Client: My target is chorismate mutase from an Actinomycetota bacterium: MRAIRGAITVTEDTPDEVVSATRLMLEDIIARNDLLPDDMVSLIFTATGDVTSQFPAVAAREMGLLGVPLLCATEIPVPGSLPMCVRVMLHAYMPVDAEVSHSYLREAVRLRDDLVDGGDAGGSANL

The starting nanobody is: QVQLVESGGGLVQPGRSLRLSCAASGYSISTLYAAWYRQAPGKQRELVASISGDGDTDYADSVKGRFTISRDNGKNTVYLQMNSLKPEDTAVYYCNVFGGLYWGQGTQVTVSS

This is the structural model for those sequences.
């Protein structure tokens, strides 16, 4: 079993934007890792405190991931952290030798550890 | 591996009906988002009808009241019933499953006198 990370920013706090952005992130994770719904074990979402209009998990239900356990939580409000951000931790069965491909979209590309300061792990905001 | 095969397209006269089928194999699509898109020559692909995992349906304004999306979970198939066809409905129709991730090859629908 492997863990896959995803993050995306929303352009405004509305139900339609929260759901559509989350769906885009989930589609990217699924495509990058060649996942089927039966491969997925759990989806754990976080949203920053400025995202209040809708649960990100609604996107997964609308896509038909009805048998996958879903959880939504508030992101820890660290000062200076990326605002308007939805994140996911996806657990799935994958071949042990498969390369895991994480999804960082829109402004959330700033959270990717290989893109911040030339990929230096000293970029302490890499989550 | 999910494979989608569309069928039921053809050449028909205005005012007639067609039923498109999207048969899935390799995976059950019974709970998955499914949609029909169409693309006319020189135009962008557009959403025609969709059915969510929960069974909620939505339609483009241009087809409301004439087209009906449905699914048969026993046959692992999604349908588009197209009534009162018009020349502007002429396009290649594509089946889409799982939120834009899986696409069929398309089936041609031509409506002309």
């Amino acid at each position: 079993m492997r863990a896959i990370r995803g993050a995306i920013t929303v352009t405004e706090d509305t139900p339609d934007e929260v759901v559509s952005a989350t769906r885009l992130m989930l589609e990217d994770i699924i495509a990058r890792n060649d996942l089927l719904p039966d491969d997925m074990v759990s989806l754990i979402f976080t949203a920053t405190g400025d995202v209040t209009s809708q649960f990100p998990a609604v996107a997964a239900r609308e896509m038909g991931l009805l048998g996958v356990p879903l959880l939504c939580a508030t992101e820890i409000p660290v000062p200076g952290s990326l605002p308007m951000c939805v994140r996911v931790m996806l657990h799935a069965y994958m071949p042990v030798d498969a390369e895991v491909s994480h999804s960082y979209l829109r402004e959330a590309v700033r959270l990717r550890d290989d893109l911040v300061d030339g990929g230096d792990a000293g970029g302490s905001a890499n989550l | 591996q999910v494979q989608l095969v569309e069928s039921g397209g053809g050449l028909v006269q205005p005012g007639r009906s067609l039923r498109l089928s999207c048969a899935a194999s390799g995976y059950s699509i019974s709970t998955l988002y499914a949609a029909w898109y169409r693309q006319a020559p020189g135009k962008q692909r557009e959403l025609v009808a969709s059915i969510s995992g929960d069974g909620d349906t939505d339609y483009a304004d241009s087809v409301k009241g004439r087209f009906t999306i449905s699914r048969d979970n026993g046959k692992n198939t999604v349908y588009l019933q197209m009534n009162s066809l018009k020349p502007e409905d002429t396009a290649v129709y594509y089946c889409n499953v799982f939120g834009g991730l899986y696409w069929g090859q398309g089936t041609q629908v031509t409506v002309s006198s």

Where does it sit?

Consultant: The structures and all effects on binding come from a prediction model, not from laboratory tests. Numbering is sequential along each chain, with no antibody scheme.

The site spans target helices and loops. In the binder's CDR1, Tyr27 lies against target Leu36, Pro37 and Asp38, hydrogen bonding to the side chain and backbone of Asp38. Thr31 hydrogen bonds to the backbone of target Gly64 and touches Leu66, while Leu32 rests on that glycine. Tyr33 meets target Met63 through packing and a backbone-to-backbone hydrogen bond. In CDR3, Phe98 covers a hydrophobic patch of target Ile30, Pro37, Met63 and Leu65, and Leu101 contacts target Glu27 and Ile30.

Client: What does Leu32Asn do to the binder?

Consultant: Predicted affinity falls. Leucine rests on target Gly64, whereas the asparagine variant cannot be placed reliably. A polar amide may be a poor substitute for that nonpolar contact. The starting design remains the current lead.

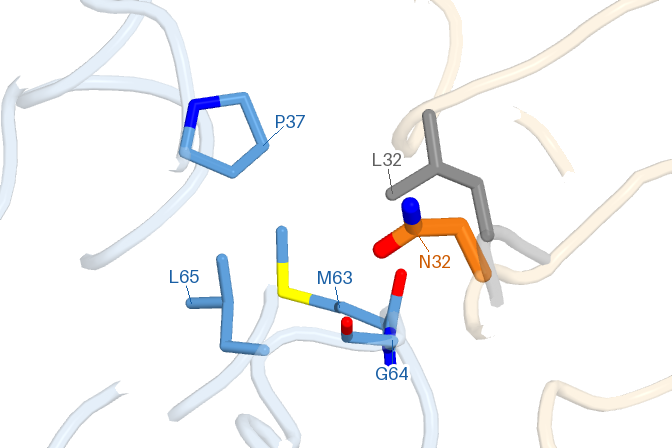
Leu32Asn laid onto the earlier pose near target Pro37 and Gly64, with the old side chain gray, the new one orange and target residues blue. Only one of the repeated predictions is pictured each time, with dashes for its possible hydrogen bonds; the text goes by what most predictions agree on, which may be fewer bonds.

Client: And Ser52Pro, in CDR2?

Consultant: It scores far above the start and becomes the current lead. Serine only grazes target Glu62, while proline packs against it. Binder Asp54 also gains packing, a backbone hydrogen bond and a salt bridge with target Arg61, though Tyr27 loses its packing on target Asp38. Proline restricts the backbone, so it plausibly holds CDR2 in a shape that suits this stretch.

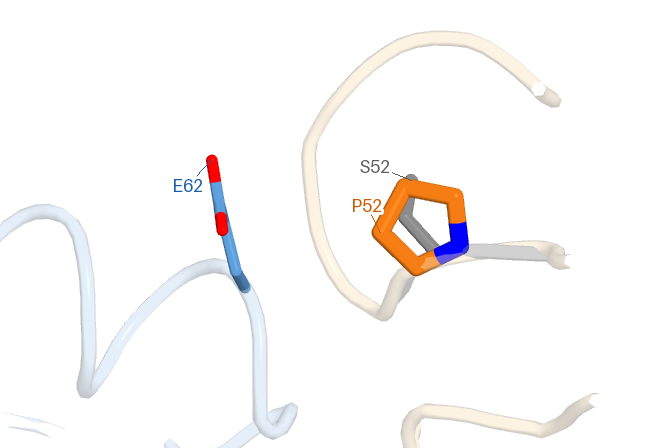
Ser52Pro beside target Glu62.

Client: What about Tyr33Trp/Gly53Tyr?

Consultant: Predicted affinity falls sharply. In the lead, Tyr33 and Gly53 make backbone-to-backbone hydrogen bonds with target Met63 and Glu62, respectively. The variant has no dependable placement. Added bulk may prevent that close approach, but the pair does not isolate either mutation.

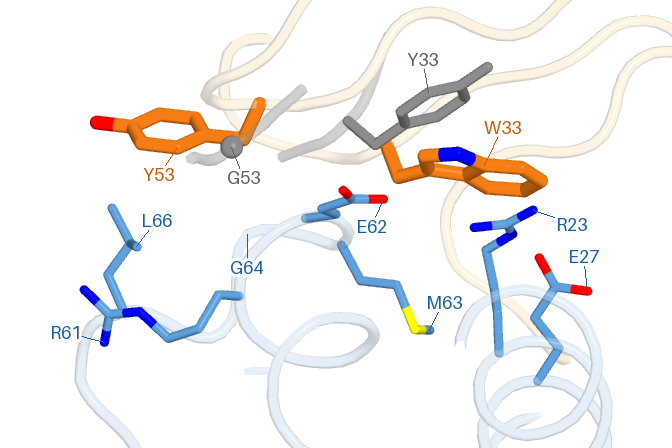
Tyr33Trp/Gly53Tyr near target Arg61, Glu62 and Met63.

Client: How does Leu32Phe fare?

Consultant: It scores far below the current lead. With the binding mode uncertain, nothing clearly replaces leucine's contact with target Gly64. Both asparagine and phenylalanine lose here, suggesting that leucine's shape matters as well as its hydrophobicity.

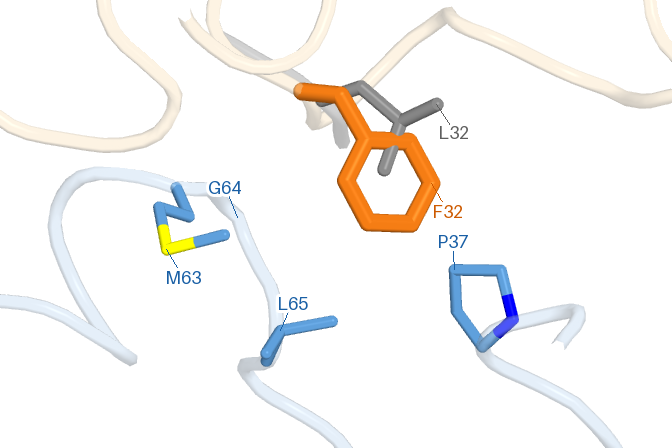
Leu32Phe near target Pro37, Gly64 and Leu65.

Client: And Pro52Thr/Gly100Tyr?

Consultant: The modelled interface deteriorates badly, leaving no trustworthy arrangement. The pair removes the proline against target Glu62 and enlarges a glycine whose backbone hydrogen bonds to target Glu27. Either could be responsible.

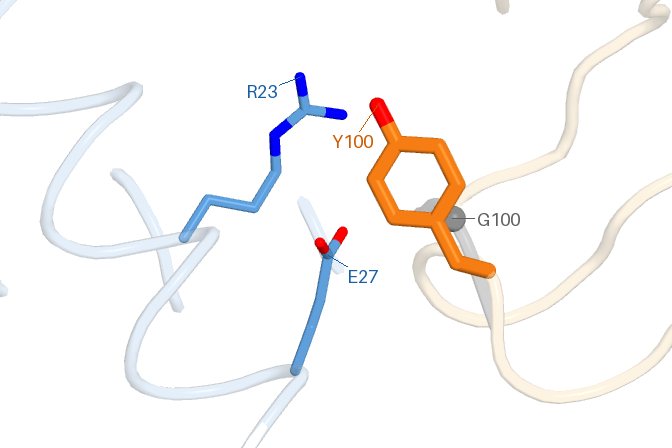
The Gly100Tyr mutation near target Arg23 and Glu27.

Client: What does Tyr33Trp do alone?

Consultant: It is expected to reduce affinity greatly. Tyrosine fits against target Met63, but with tryptophan the binder's position becomes uncertain. This mutation is therefore damaging without Gly53Tyr, perhaps because the fused rings need more room.

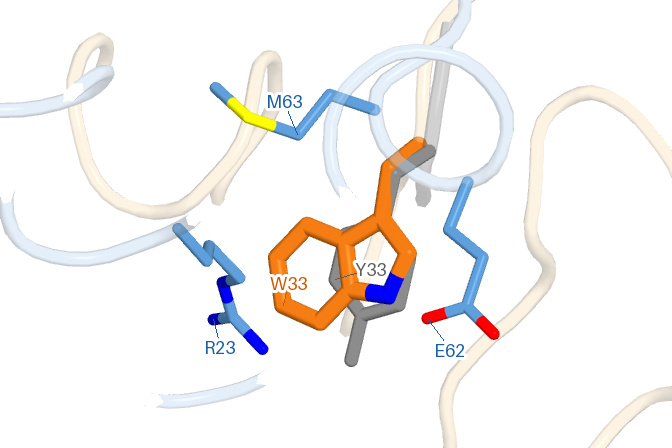
Tyr33Trp near target Arg23, Glu62 and Met63.

Client: And Pro52His?

Consultant: That variant scores far below the lead. Proline's packing on target Glu62 gives way to an unresolved binding mode. Histidine is larger and lacks the backbone constraint, which fits the idea that proline shapes the loop.

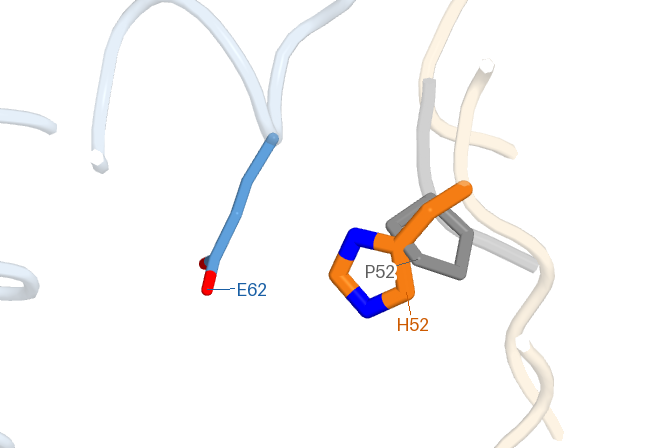
Pro52His laid onto the earlier pose beside target Glu62.

Client: What happens with Tyr33Arg?

Consultant: Predicted affinity falls steeply, and no convincing complex emerges. A flexible, charged side chain probably cannot reproduce the packing of an aromatic ring against the nonpolar target Met63.

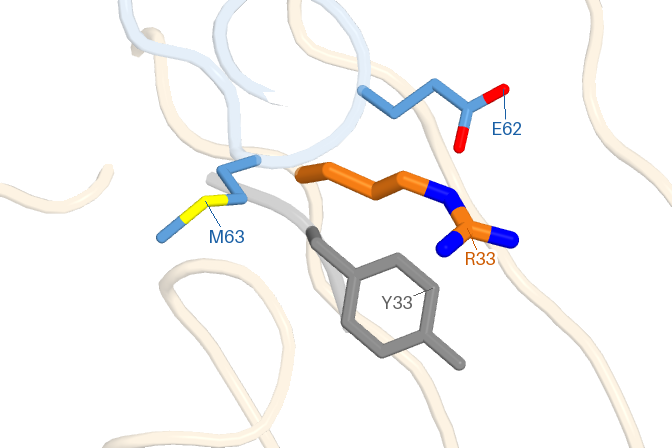
Tyr33Arg near target Glu62 and Met63.

Client: How about Phe98Leu, in CDR3?

Consultant: The modelled interface deteriorates substantially. Leucine keeps target Ile30 and Pro37 but no longer reaches Met63 or Leu65, and binder Gly100 loses its hydrogen bond to target Glu27. Binder Tyr27 regains packing on target Asp38, and binder Tyr102 hydrogen bonds to the backbone of target Leu35, yet these do not compensate. Leucine seems too small to span the patch.

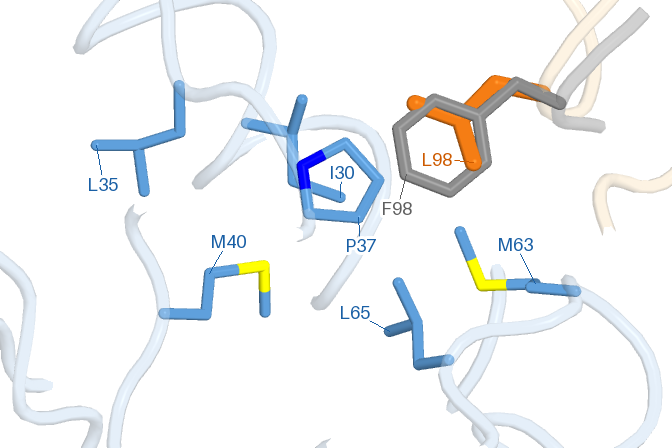
Phe98Leu among target Ile30, Pro37, Met63 and Leu65.

Client: And Tyr33Gly/Gly53Ser?

Consultant: It scores far below the current lead. The binder sits differently, and neither position keeps a consistent contact, so their backbone bonds to target Met63 and Glu62 are gone. The cause could be the lost ring, the lost glycine or both.

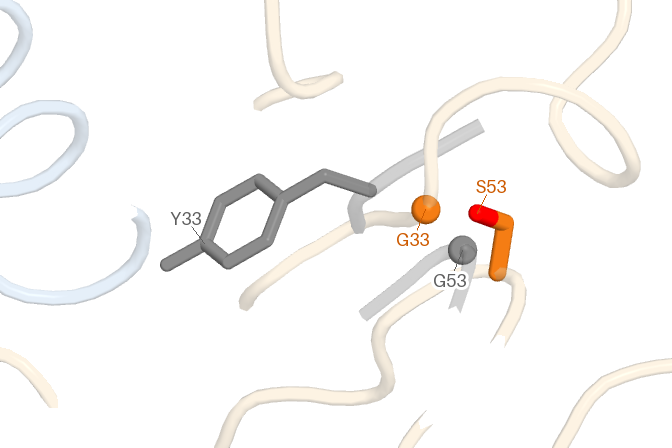
Tyr33Gly/Gly53Ser, with the old binder laid onto the new pose and no target residue near enough to draw.

Client: What does Phe98Ile give?

Consultant: A large fall in predicted affinity, with no reliable placement. Like leucine, isoleucine is hydrophobic but lacks the broad ring that apparently bridges target Ile30, Pro37, Met63 and Leu65.

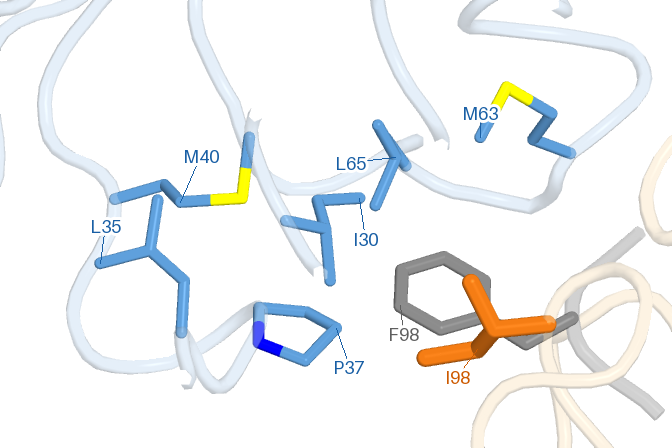
Phe98Ile among target Ile30, Pro37, Met63 and Leu65.

Client: And Gly53Asn?

Consultant: It is expected to reduce affinity severely. Glycine pairs its backbone with that of target Glu62, while the variant's contacts are uncertain. Every variant replacing Gly53 so far loses, so the loop may need glycine's small size or its unusual backbone angles.

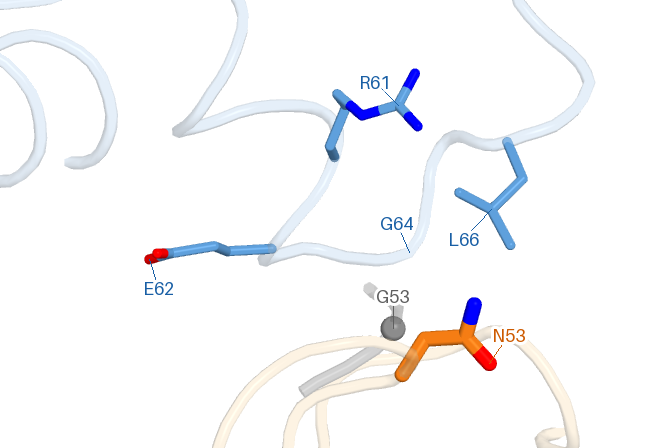
Gly53Asn near target Arg61, Glu62 and Gly64.

Client: What about Thr31Asn/Gly99Ser?

Consultant: Predicted affinity rises, and this becomes the current lead, retaining Pro52. Position 31 trades a hydrogen bond to the backbone of target Gly64 for packing on target Leu66. Where Gly99 only brushes target Glu27, serine contacts Arg23, Glu27 and Met63, although binder Gly100 loses its bond to that glutamate. Serine may fill a small gap, but neither mutation can be credited alone.

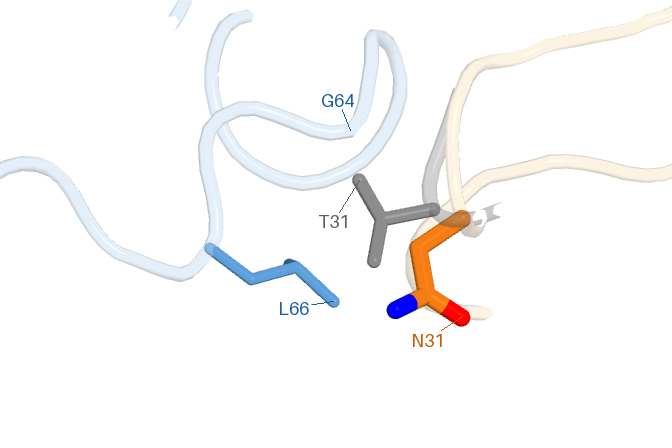
The Thr31Asn mutation near target Gly64 and Leu66.

Client: How does Tyr27Leu/Ser99Glu compare?

Consultant: It scores far below the new lead and cannot be positioned with confidence. Leucine lacks the ring and hydroxyl that Tyr27 offers target Leu36, Pro37 and Asp38. Glutamate would put a negative charge beside target Glu27. Both are plausible causes.

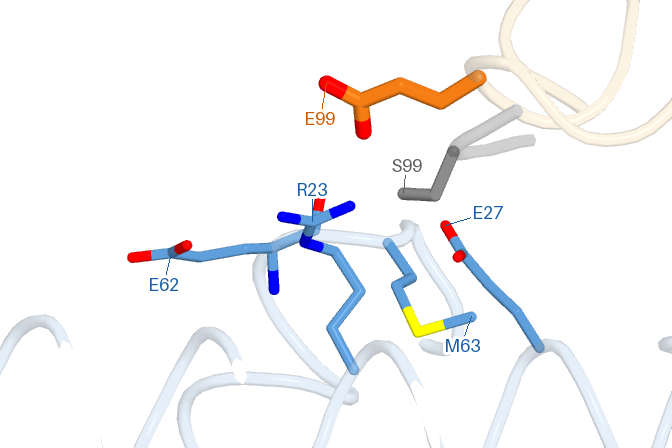
The Ser99Glu mutation near target Arg23, Glu27 and Met63.

Client: And Asn31Gly/Phe98Leu?

Consultant: The modelled interface deteriorates. Gly31 gives up target Leu66 and scarcely reaches Gly64. Leu98 contacts target Ile30, Pro37 and Met63 but again misses Leu65. Both mutations shed packing, so they may share the cost.

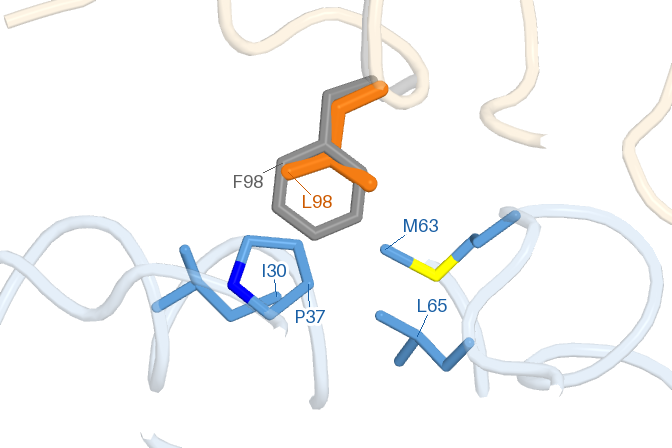
The Phe98Leu mutation among target Ile30, Pro37, Met63 and Leu65.

Client: What does Tyr33Trp do on this lead?

Consultant: Predicted affinity falls, though less drastically than before. Tryptophan keeps the backbone bond and packing with target Met63. However, binder Ser99 loses target Arg23 and Met63, and binder Leu101 loses target Glu27. The larger ring appears to fit at the expense of CDR3.

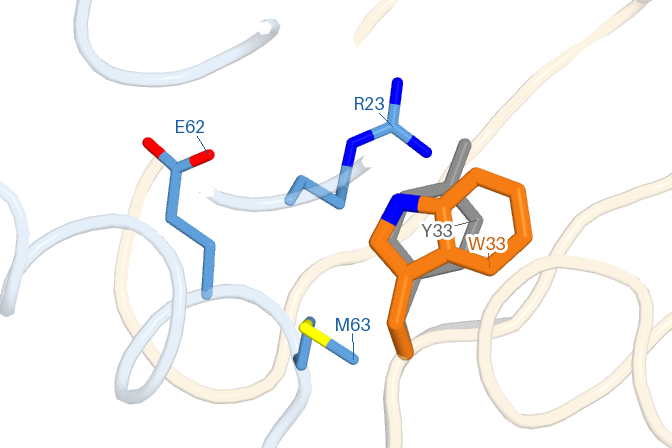
Tyr33Trp beside target Arg23, Glu62 and Met63.

Client: And Ser99Trp/Leu101Tyr?

Consultant: The pair is expected to reduce affinity greatly. Trp99 touches the same target residues as serine. Tyr101 keeps target Ala31 and adds a hydrogen bond to Asp34, but abandons Glu27 and Ile30. Binder Leu32 also loses target Gly64, and Phe98 loses target Met63. The extra bulk may push neighbouring residues off the surface.

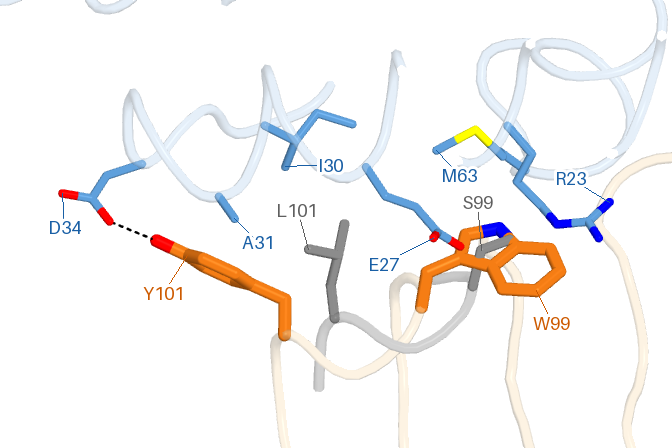
Ser99Trp/Leu101Tyr near target Arg23, Glu27, Ile30, Ala31 and Asp34.

Client: How about Leu32Tyr/Gly53Asp?

Consultant: It scores far below the current lead. Leu32 now packs against target Pro37 and Gly64, and Gly53 bonds to the backbone of target Glu62, but the variant has no credible binding geometry. This agrees with earlier losses at both positions without separating their effects.

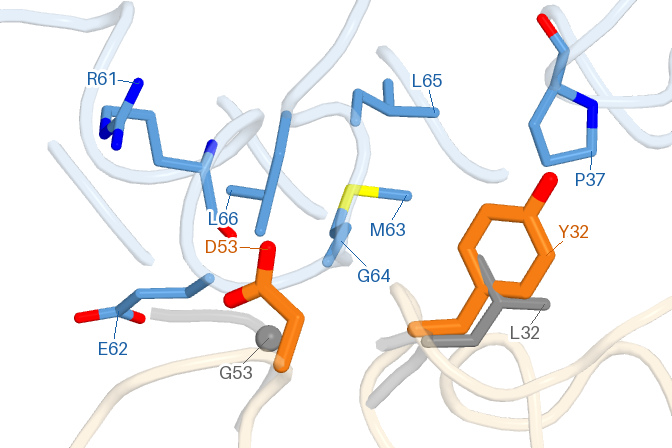
Leu32Tyr/Gly53Asp laid onto the earlier pose near target Pro37, Glu62 and Gly64.

Client: And Tyr102Trp?

Consultant: It is expected to enhance affinity and becomes the current lead. Tyrosine only skims target Leu35 and Leu36, whereas tryptophan packs against Leu36. Binder Gly100 also recovers its backbone hydrogen bond to target Glu27. The larger ring probably reaches nonpolar surface that tyrosine leaves uncovered.

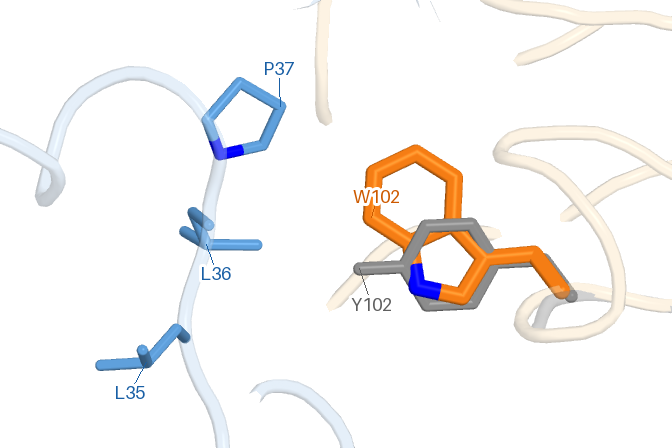
Tyr102Trp near target Leu35, Leu36 and Pro37.

Client: Which design is best overall?

Consultant: Ser52Pro/Thr31Asn/Gly99Ser/Tyr102Trp, which scores far above the start and has a confidently predicted interface: QVQLVESGGGLVQPGRSLRLSCAASGYSISNLYAAWYRQAPGKQRELVASIPGDGDTDYADSVKGRFTISRDNGKNTVYLQMNSLKPEDTAVYYCNVFSGLWWGQGTQVTVSS

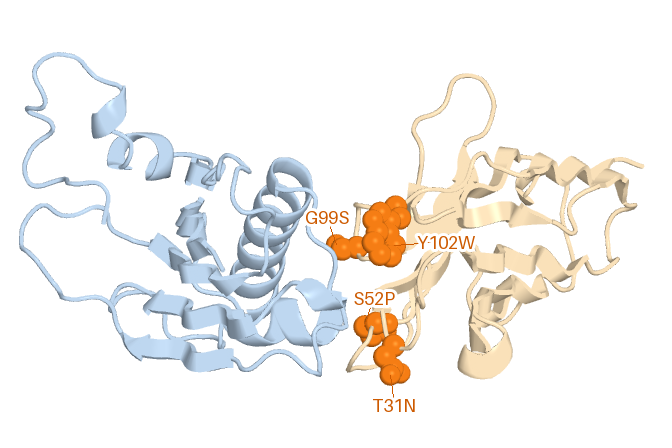
The whole final complex, with the target pale blue, the binder pale orange and side chains that differ from the start as orange spheres.

Client: So what does this target want from a binder?

Consultant: The predictions favor close backbone pairing with target Arg61, Glu62 and Met63, supplied by binder Asp54, Gly53 and Tyr33. That arrangement does best with proline at 52, glycine at 53 and tyrosine at 33, while the acidic Asp54 adds a salt bridge.

They also favor nonpolar side chains of matching shape: Phe98 across target Ile30, Pro37 and Leu65, Leu32 against target Pro37 and Gly64, and Leu101 along the target helix at Glu27, Ile30 and Ala31. Binder Tyr27 and Trp102 cover target Leu36, with the tyrosine also hydrogen bonding to target Asp38. The small, polar Asn31 and Ser99 are favored as a pair, the first touching target Leu66 and the second hydrogen bonding to target Glu27 in the final model.

The predictions argue against replacing the ring at 98 with a smaller aliphatic group, putting an amide or aromatic at 32, exchanging Tyr33 for tryptophan or arginine, and giving up Pro52 or Gly53. Bulk at 99 to 101 and negative charge at 99 also look unfavorable, though that evidence comes only from paired mutations. A larger ring pays off at 102, where the original makes little contact, but not where it is tried in place of a side chain that already packs well.